# Editing a minibinder against Replication factor A protein 3

A lone arginine projects from a target loop beside a largely hydrophobic helix face, and together they formed the site for this 88-residue minibinder. The target was Replication factor A protein 3 from leotiomyceta, possibly just one domain of it. No binder here was ever made or assayed; all structures and outcomes were computed.

Target sequence: MDQMSTPRVNCGLLNAYVGRNVMVIGKVQQLRGDVALIDADGNITASLNRDSHLLVGNAAQLIGKVNPDLSLKVLTSMDLGSNVDMSLCRSVVEVAQKLKPMFESEPSQQH

Starting binder: MVELALSLARRLLRLAEEEGRPFAPLAQFVQEMIDKLEEMDREGEVTREFLKAFVEGAEHLAREFVKRTGKGVPLAEEIERAIEENFN

Here is the predicted structure of the unmutated complex.
Amino acid sequence: MDQMSTPRVNCGLLNAYVGRNVMVIGKVQQLRGDVALIDADGNITASLNRDSHLLVGNAAQLIGKVNPDLSLKVLTSMDLGSNVDMSLCRSVVEVAQKLKPMFESEPSQQH
Amino acid sequence: MVELALSLARRLLRLAEEEGRPFAPLAQFVQEMIDKLEEMDREGEVTREFLKAFVEGAEHLAREFVKRTGKGVPLAEEIERAIEENFN
Repeated sequence: MDQMSTPRVNCGLLNAYVGRNVMVIGKVQQLRGDVALIDADGNITASLNRDSHLLVGNAAQLIGKVNPDLSLKVLTSMDLGSNVDMSLCRSVVEVAQKLKPMFESEPSQQH
Repeated sequence: MVELALSLARRLLRLAEEEGRPFAPLAQFVQEMIDKLEEMDREGEVTREFLKAFVEGAEHLAREFVKRTGKGVPLAEEIERAIEENFN
């Protein structure tokens, strides 16, 4: 509630967060079994859990751990519907990234 | 300055909440911005650099909101003026 402790990232930022939990908001492009292809300024392969209820064509919020191959192991997901403007979500990520470094001396100071 | 930044962000939050589900990602994030600034203010940790980034972020988001809804032009203009008068 009181912090931006789960970094909001897009595809291009994943390599900086390997091994960490991140938040991604993107458009669901494909669903095949327990794997989703998510477009968040680039395609992210997401391994879903059994609680995931995503729909192709909708936006989704995913929180998950970044794997070394830059796929996402999803911990939680939320369907955001079909009316979300993805360029708005891109702007949210941009602002979140600018604010995160400005109030912390190190990105991983949390325990 | 913290009170001005909070006032501007809270107005943006209300506008986003009034537009409903399509703007839920915006509303959630603006609420997080407000909560973080309030926390930092209570701890005496607000820097001028953070405040500038906060208000510039709010301006960016307000402009994106205006583009999509046509609403909030006075707010976006107030934020722009606040930046010019206090940080530039």

The binder lay across the site with its second and third helices, and its Glu32 formed a salt bridge with that arginine, target Arg8. A script applied each trial's edits to the best design so far, the parent sequence.

1. R68V replaced an arginine in binder helix 3 that lay against target Asp85 and Leu88, salt-bridged to Asp85 and hydrogen-bonded to Ser87. The prediction classed it as affinity-enhancing, and it was kept. Val68 touched only Asp85, but binder Arg21 and Pro25 now reached target Leu80, and binder Leu26 reached Val92. Better seating elsewhere probably outweighed the lost polar bonds.

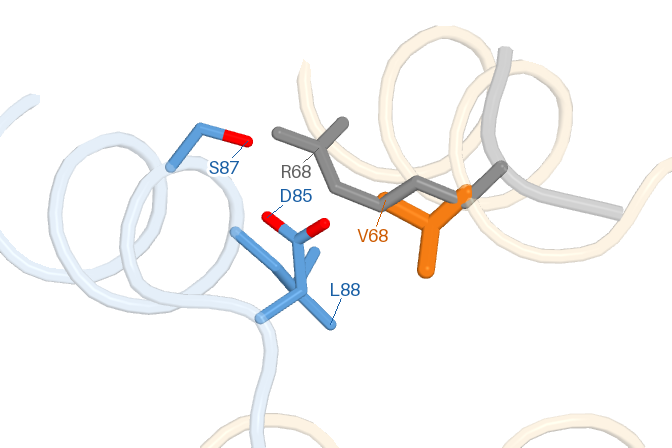
R68V beside target Asp85, Ser87 and Leu88, with the old side chain gray, the new one orange and target residues blue. Only one of the repeated predictions is pictured each time, with dashes for its possible hydrogen bonds; the text goes by what most predictions agree on, which may be fewer bonds.

2. R21G removed a loop side chain resting on target Leu80, while M40F replaced a helix 2 methionine with no lasting target contact. This binder was predicted to hold more loosely and was dropped. Phe40 met target Pro107, but Gly21 lost its hold and binder Leu26 left Val92. The glycine may have slackened the loop, though neither edit was isolated.

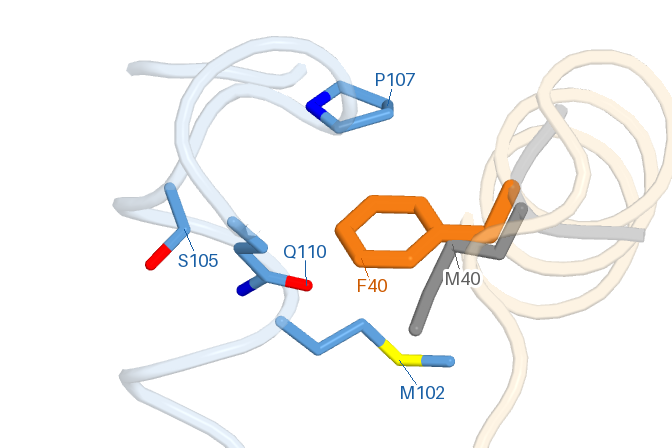
M40F with target Met102, Ser105, Pro107 and Gln110.

3. F50Q put an amide in place of a helix 3 ring that lay on target Met102. With it, modelled binding appeared enhanced, and it entered the parent sequence. Gln50 only grazed target Met102 and Ser105, so the contacts did not explain the gain. Perhaps a polar group suited this edge of the interface.

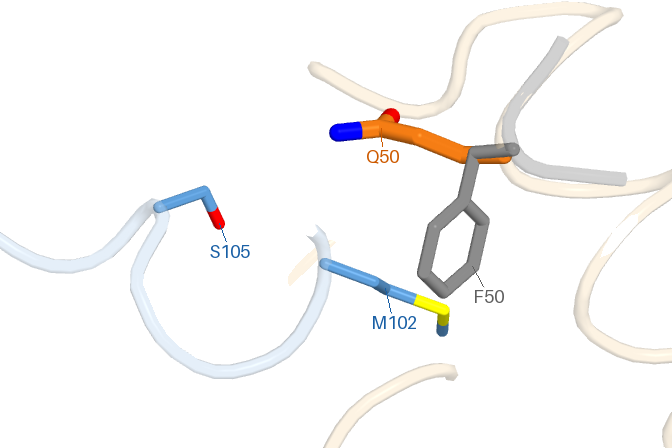
F50Q with target Met102 and Ser105.

4. V68L lengthened the helix 3 valine that touched target Asp85. In a word, the prediction was worse, so valine stayed. Leu68 added target Leu88, but binder Pro22 lost Val84 and binder Leu26 lost Val92. Like the original arginine, a side chain long enough to reach Leu88 may have propped the neighboring surfaces apart.

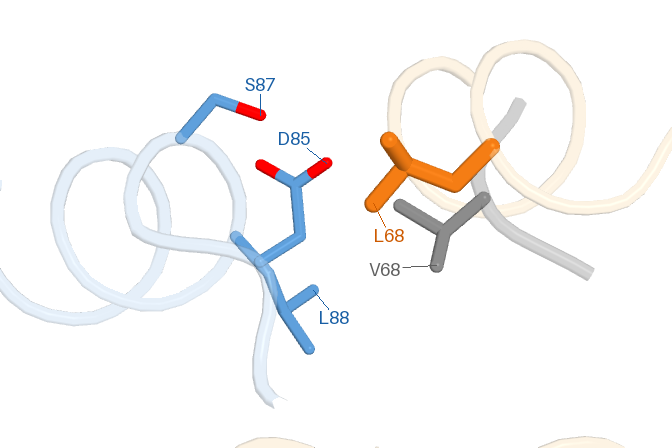
V68L with target Asp85, Ser87 and Leu88.

5. M40F in helix 2 and F54M in helix 3 exchanged two side chains that by now both touched target Met102. The pair was computed to be affinity-enhancing, and both were carried forward. Each retained Met102 and Met54 added target Phe103, although binder Met33 lost Leu99. The swap plausibly improved the fit around this hydrophobic patch, but neither edit could take sole credit.

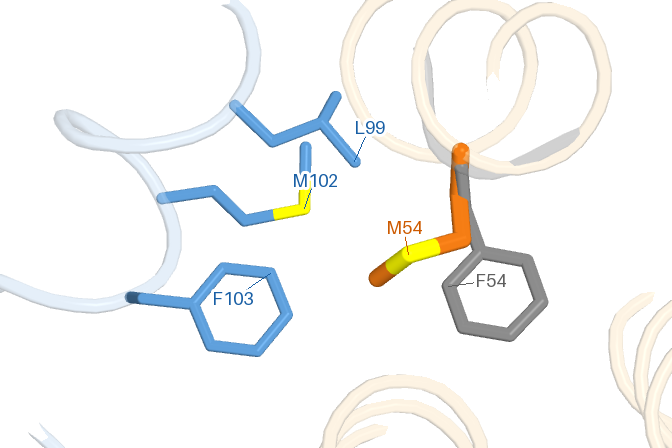
F54M with target Leu99, Met102 and Phe103.

6. M54V shortened the helix 3 methionine spanning target Met102 and Phe103. The binder was expected to bind more loosely, and Met54 was retained. Val54 reached only Met102, and binder Glu64 left Ser91. Binder Met33 regained Leu99, and binder Lys36 met Met102 and hydrogen-bonded to the Ser105 backbone. Those gains apparently could not replace methionine's flexible reach to Phe103.

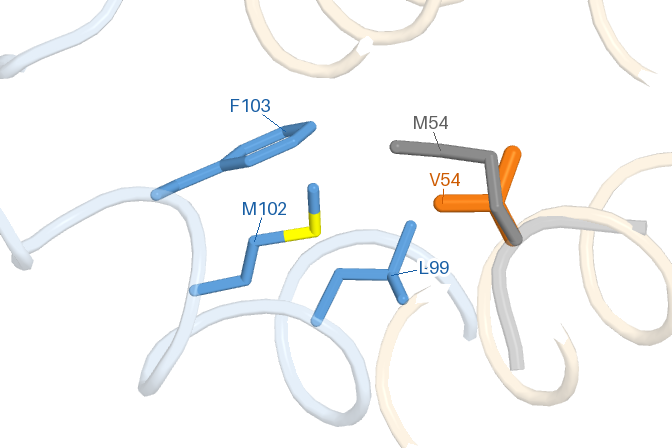
M54V with target Leu99, Met102 and Phe103.

7. Q50L and E64Q changed two helix 3 residues, which in the parent sequence rested on target Met102 and Ser91, respectively. In their presence, predicted binding was diminished, and both were discarded. Leu50 kept Met102, Gln64 merely brushed Ser87, Leu88 and Ser91, and binder Phe40, Glu43 and Glu45 gained target Pro107. Either restoring a hydrophobe at 50 or removing the charge at 64 could have been responsible.

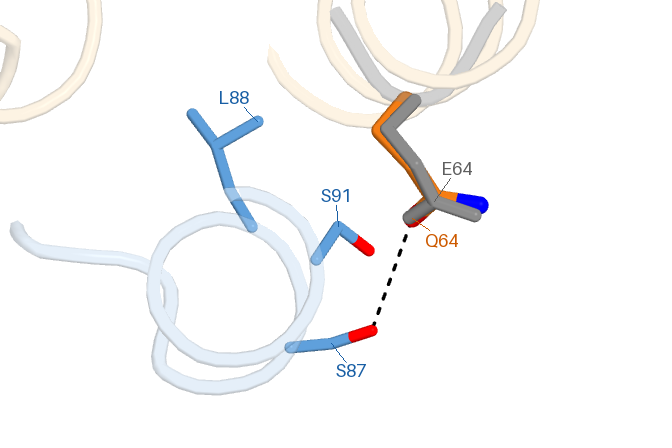
E64Q with target Ser87, Leu88 and Ser91.

8. A53L enlarged a helix 3 alanine that scarcely reached target Leu99 and Met102. I would call the computed effect neutral, and the parent sequence stood. Leu53 settled against Met102, which already had several binder partners and perhaps little left to offer.

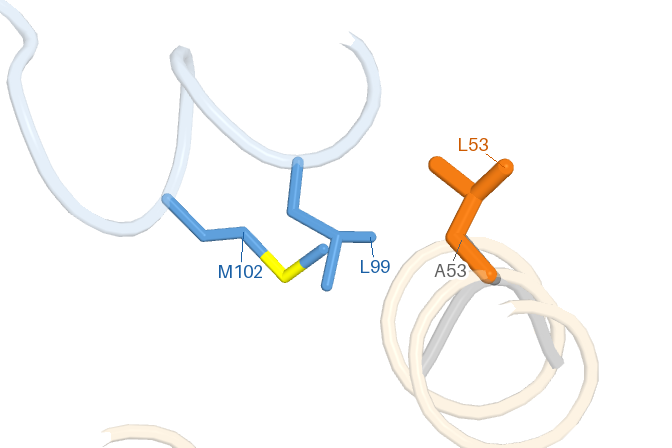
A53L with target Leu99 and Met102.

9. V46L altered a loop valine without a stable target partner, and A53K replaced the alanine skimming target Leu99 and Met102. The pair was classed as affinity-neutral in the prediction and was not adopted. Leu46 grazed Met102 and Lys53 grazed Leu99. Binder Glu32 and Met33 gained Phe103, binder Phe40 gained Pro107, and binder Glu64 lost Ser91. Both edited side chains seemed too peripheral to matter much.

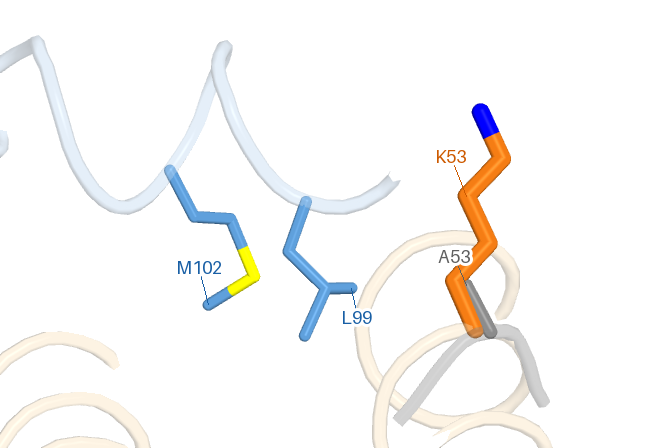
A53K with target Leu99 and Met102.

10. R21Q neutralized the loop arginine lying on target Leu80. The modelled grip was looser, so arginine stayed. Gln21 preserved the Leu80 contact and even hydrogen-bonded to the backbone of target Asp79, leaving the loss unexplained by contacts. Arginine's length or charge may have mattered, which would also fit the glycine result in trial 2.

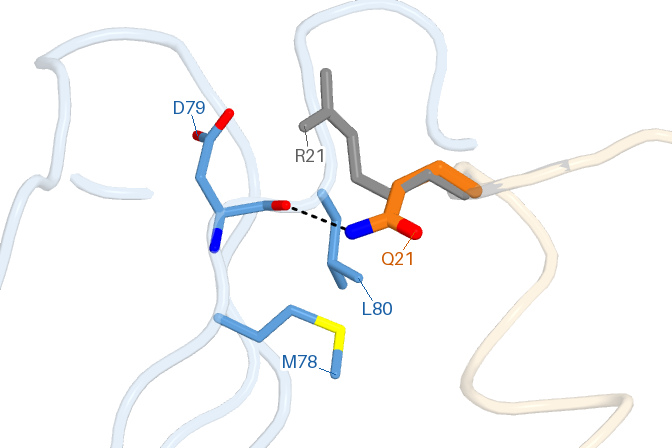
R21Q with target Met78, Asp79 and Leu80.

11. A24G removed a helix 2 methyl group that lightly touched target Met78 and Leu80. With glycine there, computed binding appeared diminished, and the edit was rejected. Gly24 made no persistent target contact. Glycine is also a poor helix former, so flexibility may have added to the cost.

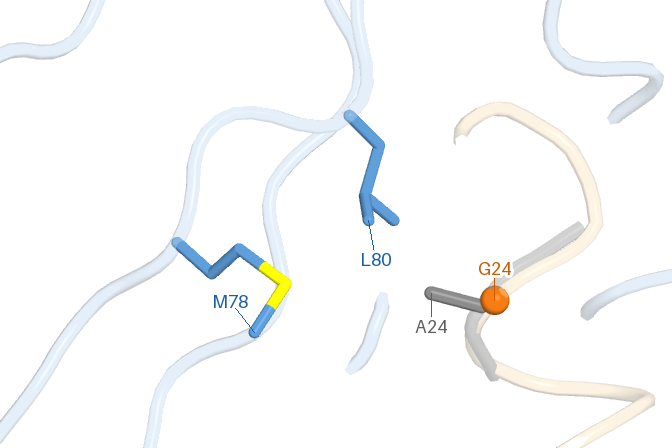
A24G with target Met78 and Leu80.

12. F29W enlarged the helix 2 ring nestled among target Arg8, Val92, Val95, Ala96 and Phe103. Neutral best summed up the prediction, and phenylalanine remained. Trp29 kept those partners and added Leu99, while binder His60 gained Ser91. However, binder Pro22, Leu26 and Glu64 lost Asn83, Leu88 and Ser91, respectively, suggesting that the larger ring traded packing in one place for packing in another.

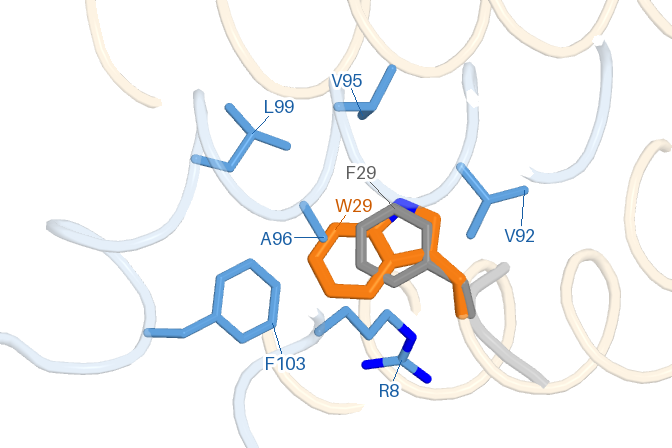
F29W with target Arg8, Val92, Val95, Ala96, Leu99 and Phe103.

13. F23L replaced a loop phenylalanine that leaned on target Leu88. It was predicted to be affinity-reducing and was set aside. Leu23 still touched Leu88, and binder Val68 joined it, so no lost partner accounted for the result. The broad ring may have covered Leu88 or braced the loop better.

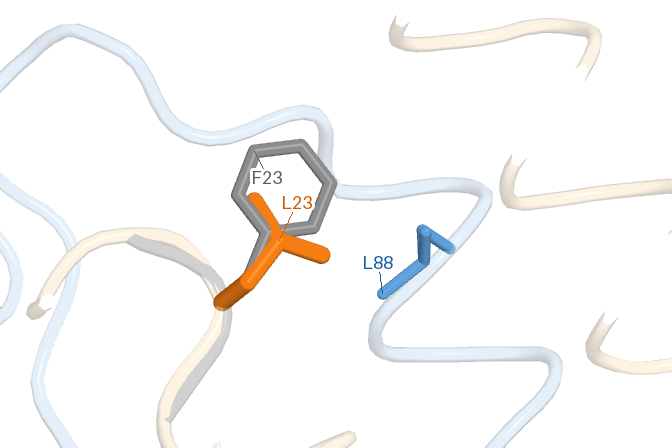
F23L with target Leu88.

14. A53M put a long, flexible side chain where the helix 3 alanine just reached target Leu99 and Met102. This binder was expected to bind much like the parent sequence, which was retained. Met53 lay against both residues, but extra packing here apparently bought little.

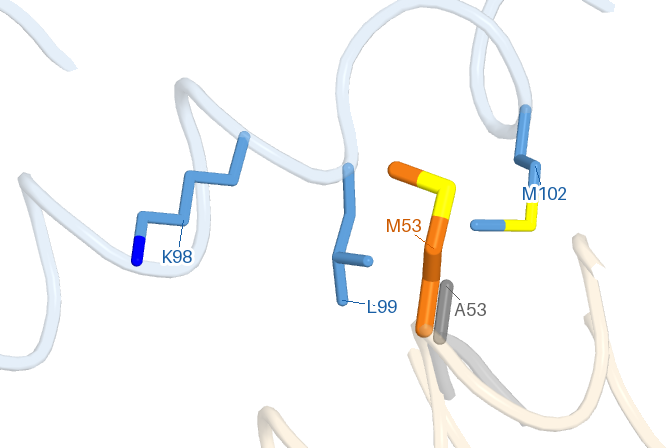
A53M with target Lys98, Leu99 and Met102.

15. L26A truncated the helix 2 leucine seated on target Leu88 and Val92. With this edit, predicted binding was greatly diminished, and leucine stayed. Ala26 touched Leu88 but fell short of Val92, and binder Gln28 lost its hydrogen bond to target Gln61. The truncation probably left a cavity in the hydrophobic middle of the interface.

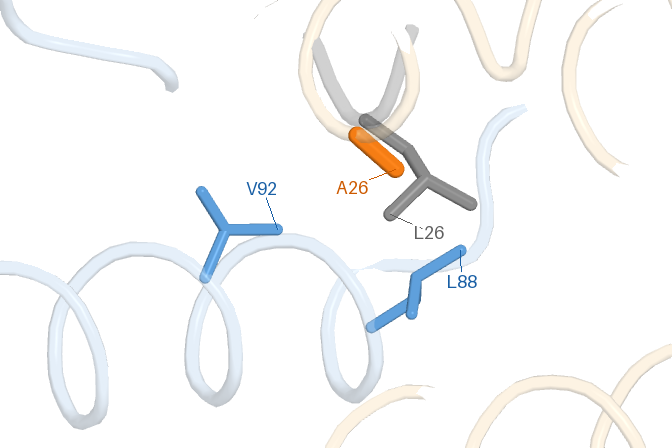
L26A with target Leu88 and Val92.

16. L26I moved the branch point of that same side chain on target Leu88 and Val92. My word for the computed outcome would be neutral, and the edit was not kept. Ile26 held both partners, suggesting that hydrophobic bulk mattered more here than exact shape.

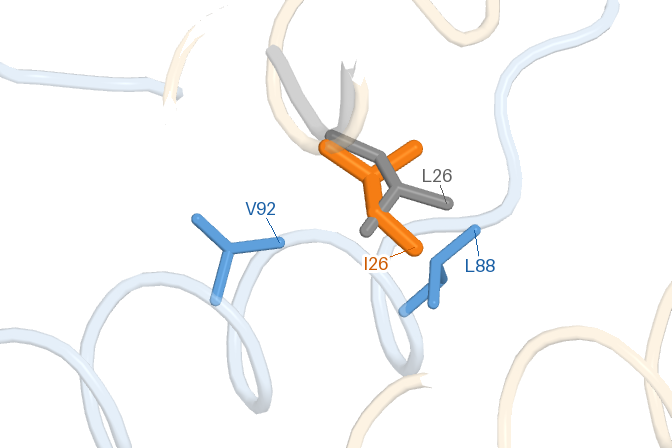
L26I with target Leu88 and Val92.

17. A53V added branching to the helix 3 alanine at the fringe of target Leu99 and Met102. The predicted classification was affinity-neutral, leaving the parent sequence unchanged. Val53 contacted both and binder Met33 regained Leu99, while binder Pro22 and Glu64 lost Asn83 and Ser91. As with the other replacements, position 53 seemed tolerant but unrewarding.

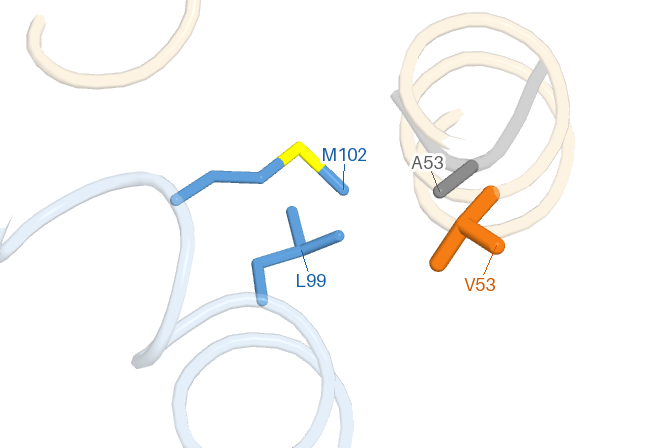
A53V with target Leu99 and Met102.

The best design overall came from trial 5 and carried R68V, F50Q, M40F and F54M. It was predicted to be far better than the start, with a confidently modelled interface.

Final binder: MVELALSLARRLLRLAEEEGRPFAPLAQFVQEMIDKLEEFDREGEVTREQLKAMVEGAEHLAREFVKVTGKGVPLAEEIERAIEENFN

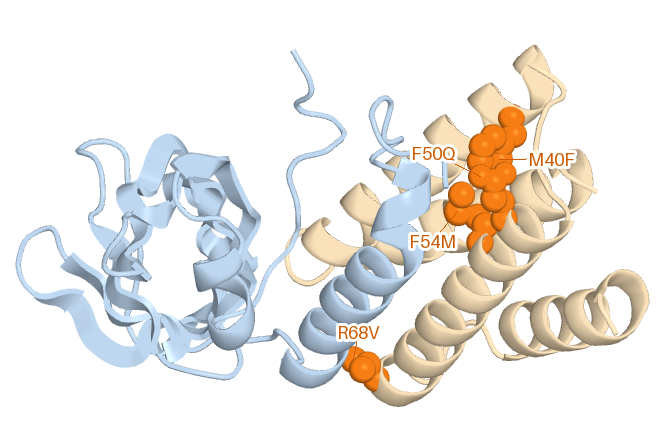
The whole final complex, with the target pale blue, the binder pale orange and side chains that differ from the start as orange spheres.

The predictions favored hydrophobic cover along the target helix from Leu88 to Phe103. On the binder, that meant leucine or isoleucine at 26 reaching target Val92, an aromatic ring at 29, and phenylalanine at 23 over target Leu88. Binder Phe40 with Met54 suited the target's Met102 and Phe103 patch. Binder His60 and Leu61 around target Val95, Glu32 paired with target Arg8, and Gln28 bonded to target Gln61 also formed part of the interface, although they were never varied.

Toward the binder's margins, the predictions favored Arg21 and Ala24 near target Leu80, a compact valine at 68, and polar Gln50 with Glu64 retained. They disfavored alanine at 26 most strongly, and also glutamine at 21, leucine at 23, glycine at 24, valine at 54 and longer side chains at 68. Extra bulk at 29 or 53 brought new contacts but no predicted gain in binding.